# Designing a minibinder for a Brucella TetR family regulator

The target was a TetR family transcriptional regulator from Brucella pseudogrignonensis.

Target sequence: MCSQPTGRNRGGIETCIRRAVDAGELVSTTNIRGLANLFHTFLMGIAFEARDGADGGDINEAVTALMQIWDRHMAT

Starting binder: MSKIENAVNNILELAKRFKGKSSPELRRAFIVFPLIEIAQLVKDDPEKIKKLKILIKKLKESADEEDIEAYEEVEKELDEL

In silico complex, binder last:
């Protein structure tokens, strides 16, 4: 069985993005820390909705915009 | 839909959009990290914690095999609150 990162989220979003750049899945000019911070902040925003969010809010348009940014960094 | 259910659904929508576009490890982080953050934010509200636990159990029961460990990690964190 392949080693898994331990369950404390040690790999973090930045580490996973760095691996994607190193593997050629994202372009070599990727601002790794910037992209990681963008995704981390987005995920925190979703988590805050559980406590503070408006009723029935839906972020499909925001997710679409986020994925367009990701897609622009993909090597293919 | 409750605020917790909505937030969980948004997390799953993002993870779904990443399928095939990132490593499985990154998709797992997009599931685990925000669910644990939700737990921390609502940990003093027993009714919200109870609802979150029920949602995670249901998600694990219907999850793809590759995602089961992510939900088990979340369940462990919830039990330690």
């Amino acid at each position: 069985m392949c080693s898994q990162p331990t369950g404390r989220n040690r790999g973090g979003i930045e580490t996973c993005i760095r691996r994607a750049v190193d593997a050629g899945e994202l372009v070599s000019t990727t601002n790794i820390r910037g992209l990681a911070n963008l995704f981390h902040t987005f995920l925190m925003g979703i988590a805050f909705e559980a406590r503070d969010g408006a009723d029935g809010g839906d972020i499909n348009e925001a997710v679409t915009a986020l994925m367009q940014i990701w897609d622009r960094h993909m090597a293919t | 839909m409750s605020k917790i259910e909505n937030a969980v659904n948004n997390i799953l929508e993002l993870a779904k959009r990443f399928k095939g576009k990132s490593s499985p490890e990154l998709r797992r982080a997009f599931i685990v990290f925000p669910l644990i953050e939700i737990a921390q934010l609502v940990k003093d509200d027993p009714e919200k914690i109870k609802k979150l636990k029920i949602l995670i159990k249901k998600l694990k029961e219907s999850a793809d095999e590759e995602d089961i460990e992510a939900y088990e990690e979340v369940e462990k964190e919830l039990d330690e609150l």

All structures and binding effects were computed rather than measured.

1. The first design carried E13D/K48R. Binder E13 had grazed target N60, and K48 had lain at the fringe of target A50 and R51. When the pair was modeled, the stability of the complex was essentially unaffected, and the starting binder remained the working design. D13 brushed target N60 and V63, while R48 hydrogen-bonded to the backbone of A50 and R51. Both mutations preserved charge at the rim, where a new hydrogen bond may merely replace one to water.

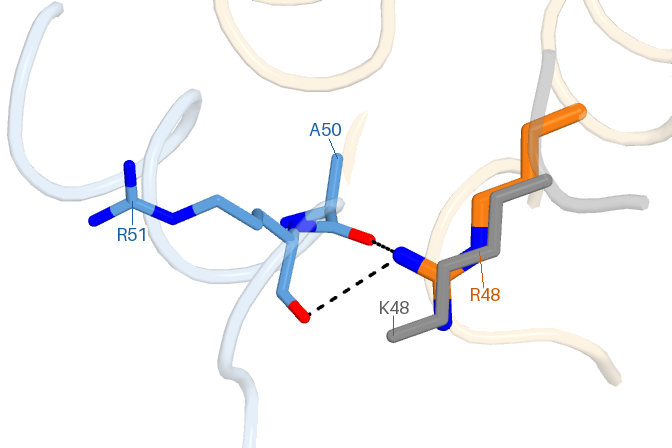
Binder mutation K48R beside target A50 and R51, with the old side chain in gray, the new one in orange and target residues in blue. Dashes in these pictures mark polar contacts in a single prediction; some don't hold up in repeat predictions, and the text doesn't count them.

2. L14N/F30H replaced a leucine that lay against target F42 and L43 and a phenylalanine that met target I13, F39 and L43. The predicted verdict was severely detrimental, and the pair was dropped. No reliable binding arrangement emerged, so the new contacts could not be read. Polar groups are costly to bury without hydrogen-bond partners, which probably mattered on this hydrophobic surface, although either mutation could have been responsible.

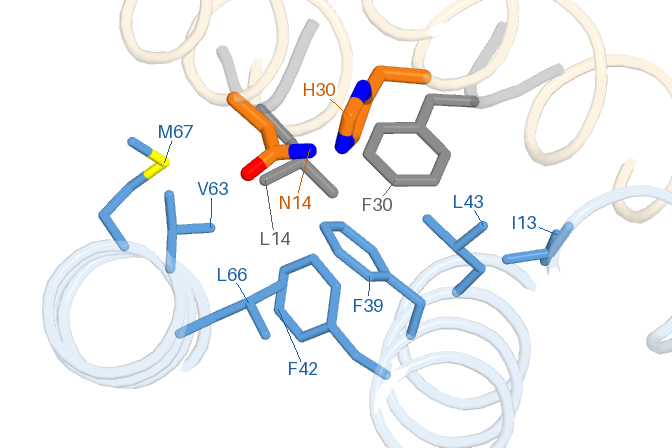
L14N/F30H with target I13, F39, F42, L43, V63, L66 and M67.

3. F18M/F33I exchanged two aromatic residues. Binder F18 had touched target F39, M67 and W70, and F33 had touched N9, H40, L43 and M44. The calculation returned a gain, and this became the working design. M18 retained target M67 and W70, while I33 kept L43 and turned toward G7, R8 and I13. Binder I36 also reached target R8. Smaller nonpolar side chains may have let the helices settle more comfortably, but the two contributions were not separated.

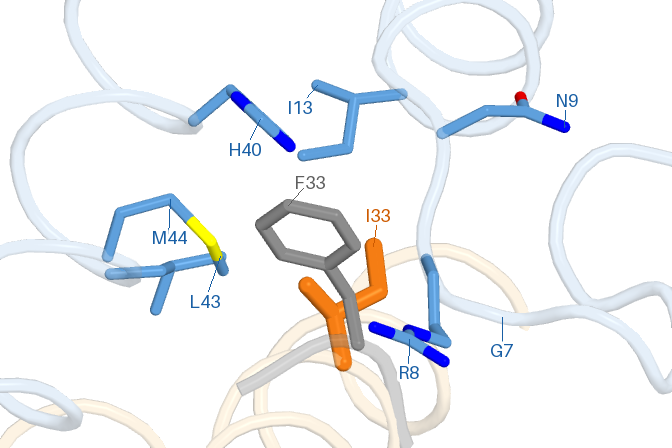
F33I among target G7, R8, N9, I13, H40, L43 and M44.

4. In I11L/L41V, the original isoleucine had rested on target I46, and the leucine on target A47, F48 and R51. Once these mutations were introduced, the predicted interaction weakened sharply, and they were discarded. L11 added target L43 and V41 kept the same partners, but binder I33 lost L43 and L14 shifted. These contacts did not readily explain so large a loss; altered branching may have disturbed a close fit.

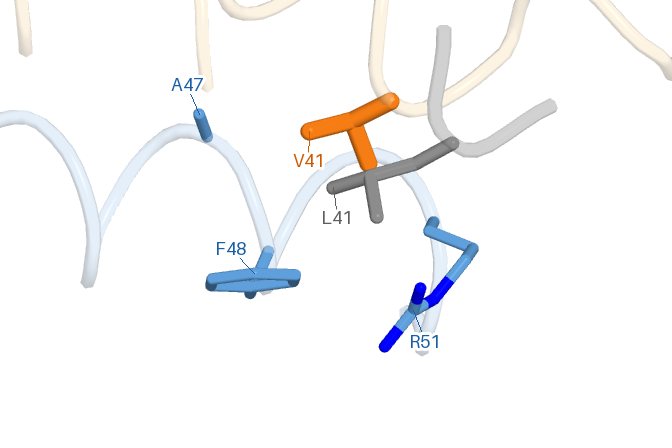
L41V against target A47, F48 and R51.

5. K21R/I36M came next. Binder K21, in a loop, had formed a salt bridge with target D71, a backbone hydrogen bond to W70 and a contact with M74; I36 had leaned on target R8. When the variant was modeled, the complex was destabilized, so the working design stood. R21 preserved the lysine's interactions and added packing on target M67 and W70. M36 found no lasting partner, and binder I33 lost target L43, suggesting that the cost lay along the second helix.

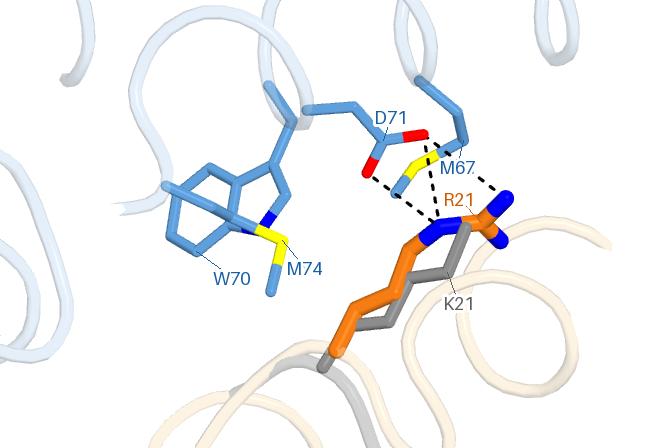
R21 from the K21R mutation with target M67, W70, D71 and M74.

6. I4F enlarged a first-helix residue that had only skimmed target A50. The computed verdict was detrimental, and isoleucine was retained. F4 rested against target A50, but neighboring binder K3 lost its contact there. The ring may simply have traded one contact for another, though this did not fully account for the decline.

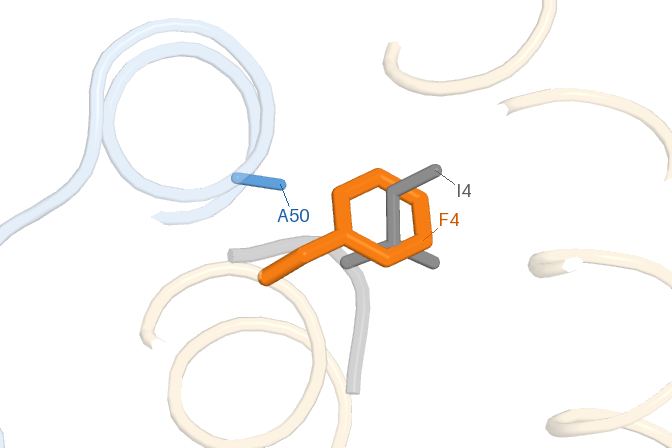
I4F next to target A50.

7. R17W/I36E altered an arginine that had lain along target V63 and M67 and hydrogen-bonded to T64, together with the isoleucine on target R8. The prediction was a loss, and neither mutation was kept. W17 retained only target M67, while E36 hovered near T6 and G7 without forming a salt bridge to R8. As in design 5, replacing I36 accompanied a decline, hinting that its packing was useful at this stage.

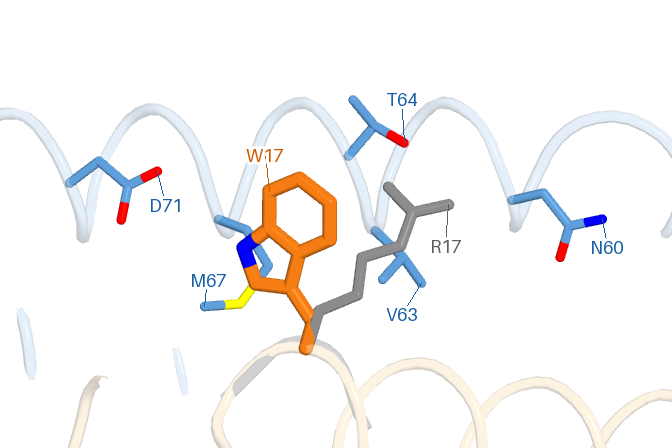
R17W with target N60, V63, T64, M67 and D71.

8. S22R/L26H changed a loop serine that had brushed target W70 and a leucine nestled among target I13, C16 and W70. With both in place, the modeled interaction weakened, and the working design was unchanged. R22 had no consistent partner, and H26 only grazed target C16. The binder shifted, and its K21 lost the links to target W70, D71 and M74. A polar ring was probably ill suited to the patch that leucine had covered.

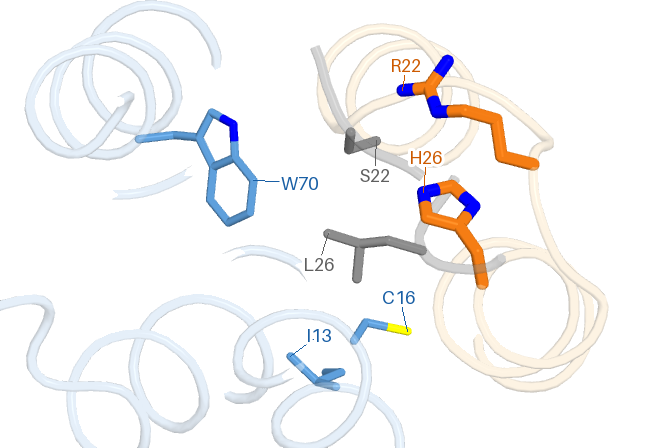
S22R/L26H near target I13, C16 and W70.

9. M18V/I38L involved the methionine on target M67 and W70 and an isoleucine on target A47 and A50. When these were modeled, the complex was strongly destabilized, and both were set aside. V18 no longer reached target W70, L38 lost A50, and binder I33 lost G7 and L43. Valine was probably too short for a site that had accepted phenylalanine and methionine, while leucine may have fitted the flat alanine surface poorly.

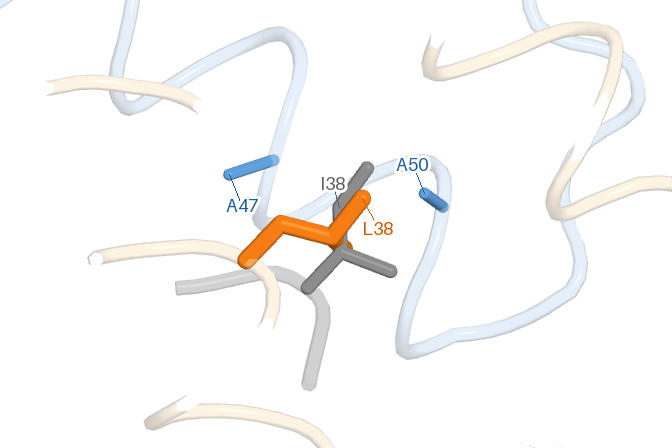
I38L facing target A47 and A50.

10. L26F/V32I enlarged the leucine on target I13, C16 and W70 and a valine at the edge of target G7. The predicted effect was detrimental, and the pair was not adopted. F26 added target I17 and I32 settled against G7, but binder F30 lost target I13. Crowding between the binder's F26 and F30 was one possible cause; the added contacts brought no net benefit.

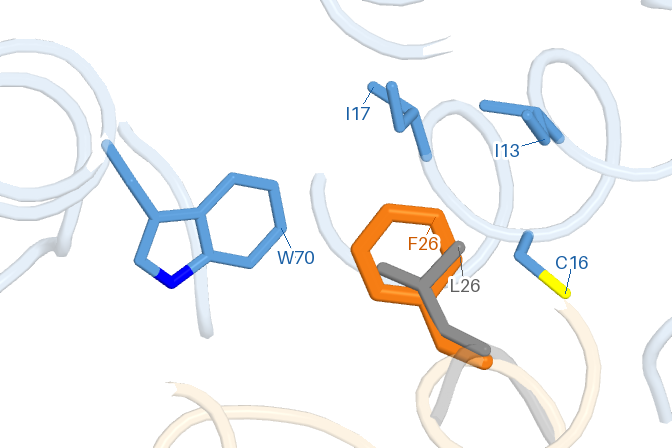
L26F with target I13, C16, I17 and W70.

11. In N10M/R17E, the asparagine had touched target I59, and the arginine had contacted target V63, T64 and M67. The computed result was neutral, leaving the working design in place. M10 spread across target I46, I59 and V63, whereas E17 kept only M67. Either the added hydrophobic packing offset the lost hydrogen bond to target T64, or neither mattered greatly.

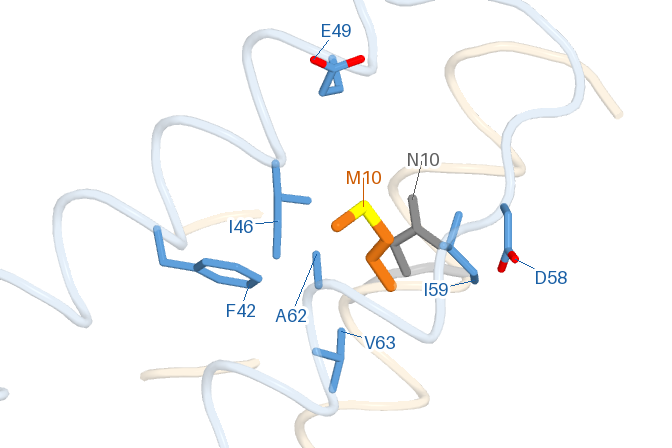
N10M among target F42, I46, E49, D58, I59, A62 and V63.

12. A29L lengthened a second-helix alanine that had made no sustained contact with the target. Once it was introduced, the predicted interaction strengthened, and the variant became the working design. L29 reached target G12 and I13, while binder E25, V32 and I33 picked up target C16, R8 and N9, respectively. Glycine leaves room on a helix surface, and leucine probably filled space there that alanine could not. Here the gain belonged to a single mutation.

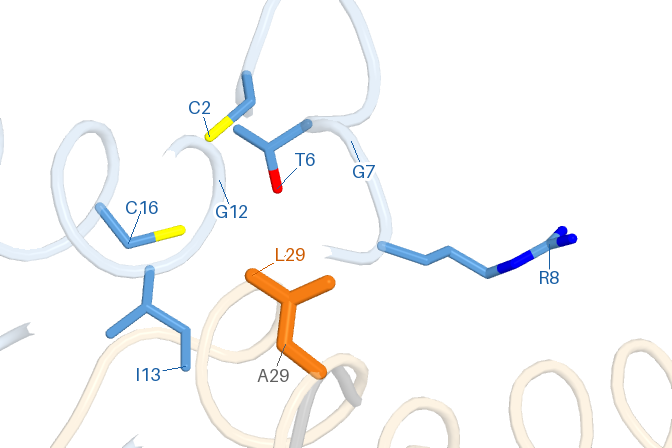
A29L with target C2, T6, G7, R8, G12, I13 and C16.

13. F30L/V42I replaced the ring on target F39 and L43 and a valine that by then had no regular partner. When the pair was modeled, the complex was stabilized, and both mutations were carried forward. L30 kept target L43, and I42 just reached R51. Binder N10 exchanged a hydrogen bond to target E49 for one to the N60 backbone, and both N10 and L14 met target V63. A smaller, still nonpolar residue beside the new L29 may have eased packing, though V42I could also have contributed.

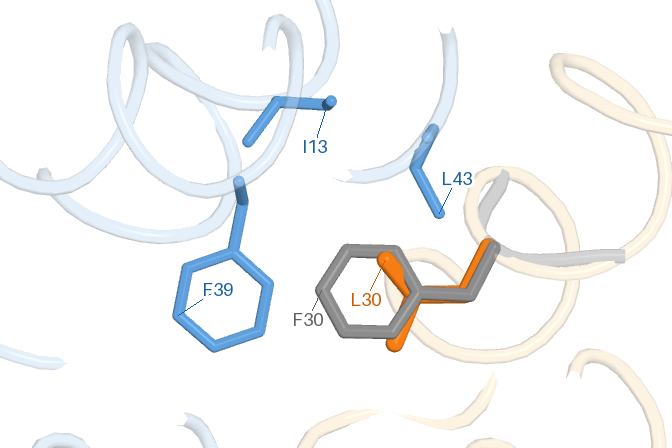
F30L beside target I13, F39 and L43.

14. N10K/L26F altered the asparagine engaging target I59, N60 and V63 and the leucine now on target C16 and W70. The predicted verdict was inconsequential, and the working design was retained. K10 left its former partners for target I46 and a salt bridge with E49, while F26 added I17 and F39. The ring may have been better tolerated than in design 10 because binder position 30 was now smaller, but the accompanying mutations also differed.

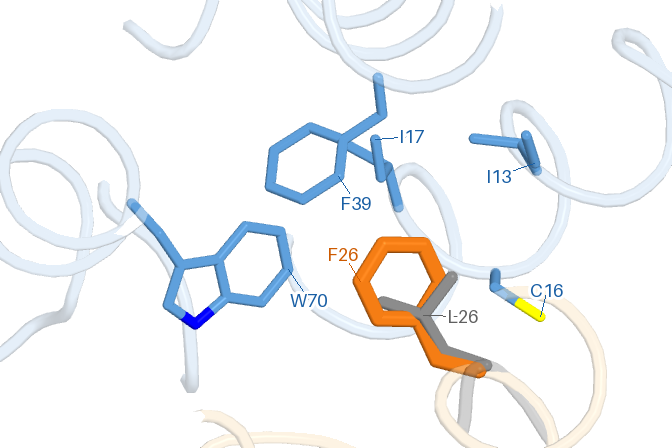
L26F among target I13, C16, I17, F39 and W70.

15. M1F/R28Y changed two peripheral residues, which had glanced off target D55 and P5, respectively. The calculation showed little difference, and neither was adopted. F1 formed a main-chain hydrogen bond with target G56, which required no aromatic ring, and Y28 found no stable partner. Neither ring appeared to have a pocket to occupy.

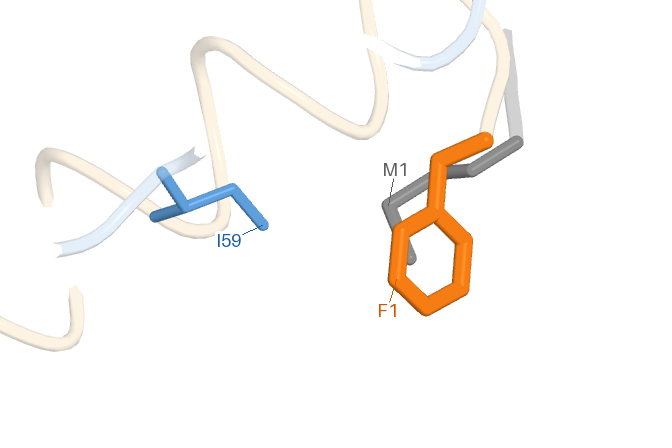
M1F near target I59.

16. K3M/E77Y replaced a lysine that had lain on target A50 and G53, hydrogen-bonding to the G53 backbone, and a glutamate salt-bridged to target R8. With these introduced, the modeled interaction persisted nearly unaltered, and the working design stayed. M3 kept the packing without the hydrogen bond, and Y77 only brushed target R8. These polar links were probably exposed enough to contribute little.

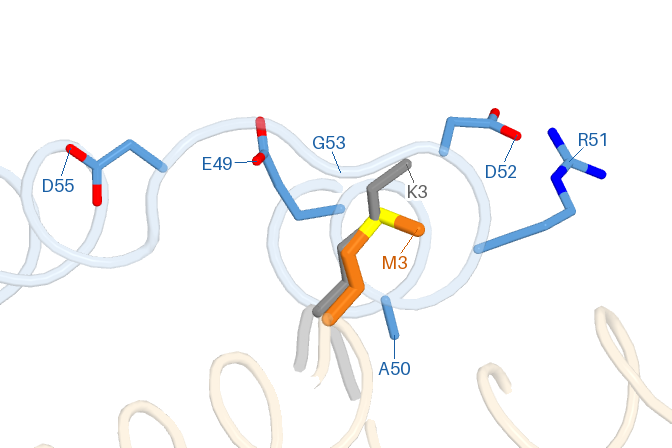
K3M with target E49, A50, R51, D52, G53 and D55.

The best binder overall was design 13, which combined F18M/A29L/F30L/F33I/V42I. It was predicted to bind far better than the starting binder, with a confidently modeled interface.

Final binder: MSKIENAVNNILELAKRMKGKSSPELRRLLIVIPLIEIAQLIKDDPEKIKKLKILIKKLKESADEEDIEAYEEVEKELDEL

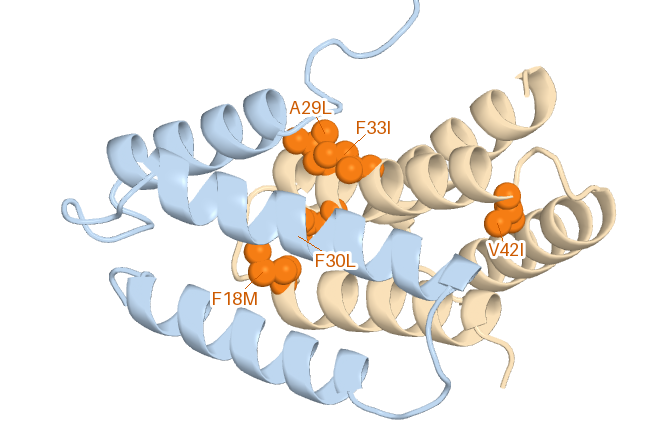
The whole final complex, with the target in pale blue, the binder in pale orange and side chains that differ from the start as orange spheres.

The predictions favored a closely fitted, mostly aliphatic face on the binder's first two helices. On the first, I11 covered target I46, L14 met V63, L66 and M67, and M18 was long enough to reach W70. On the second, L26 lay on target C16 and W70, L29 filled the space by G12 and I13, L30 and I33 covered L43, and I38 and L41 spanned the surface from A47 to R51. Binder K21 linked the loop to target W70 and D71, while positions 3, 10 and 77 appeared more permissive.

The predictions argued against polar residues at binder positions 14, 26 and 30, shortening 18 or 41, and changing the branching at 11 or 38, although all these were tested only in pairs. Added aromatic bulk and new polar links at the rim brought no predicted gain. The clearest single benefit came from extending a small nonpolar side chain toward an uncovered part of the target.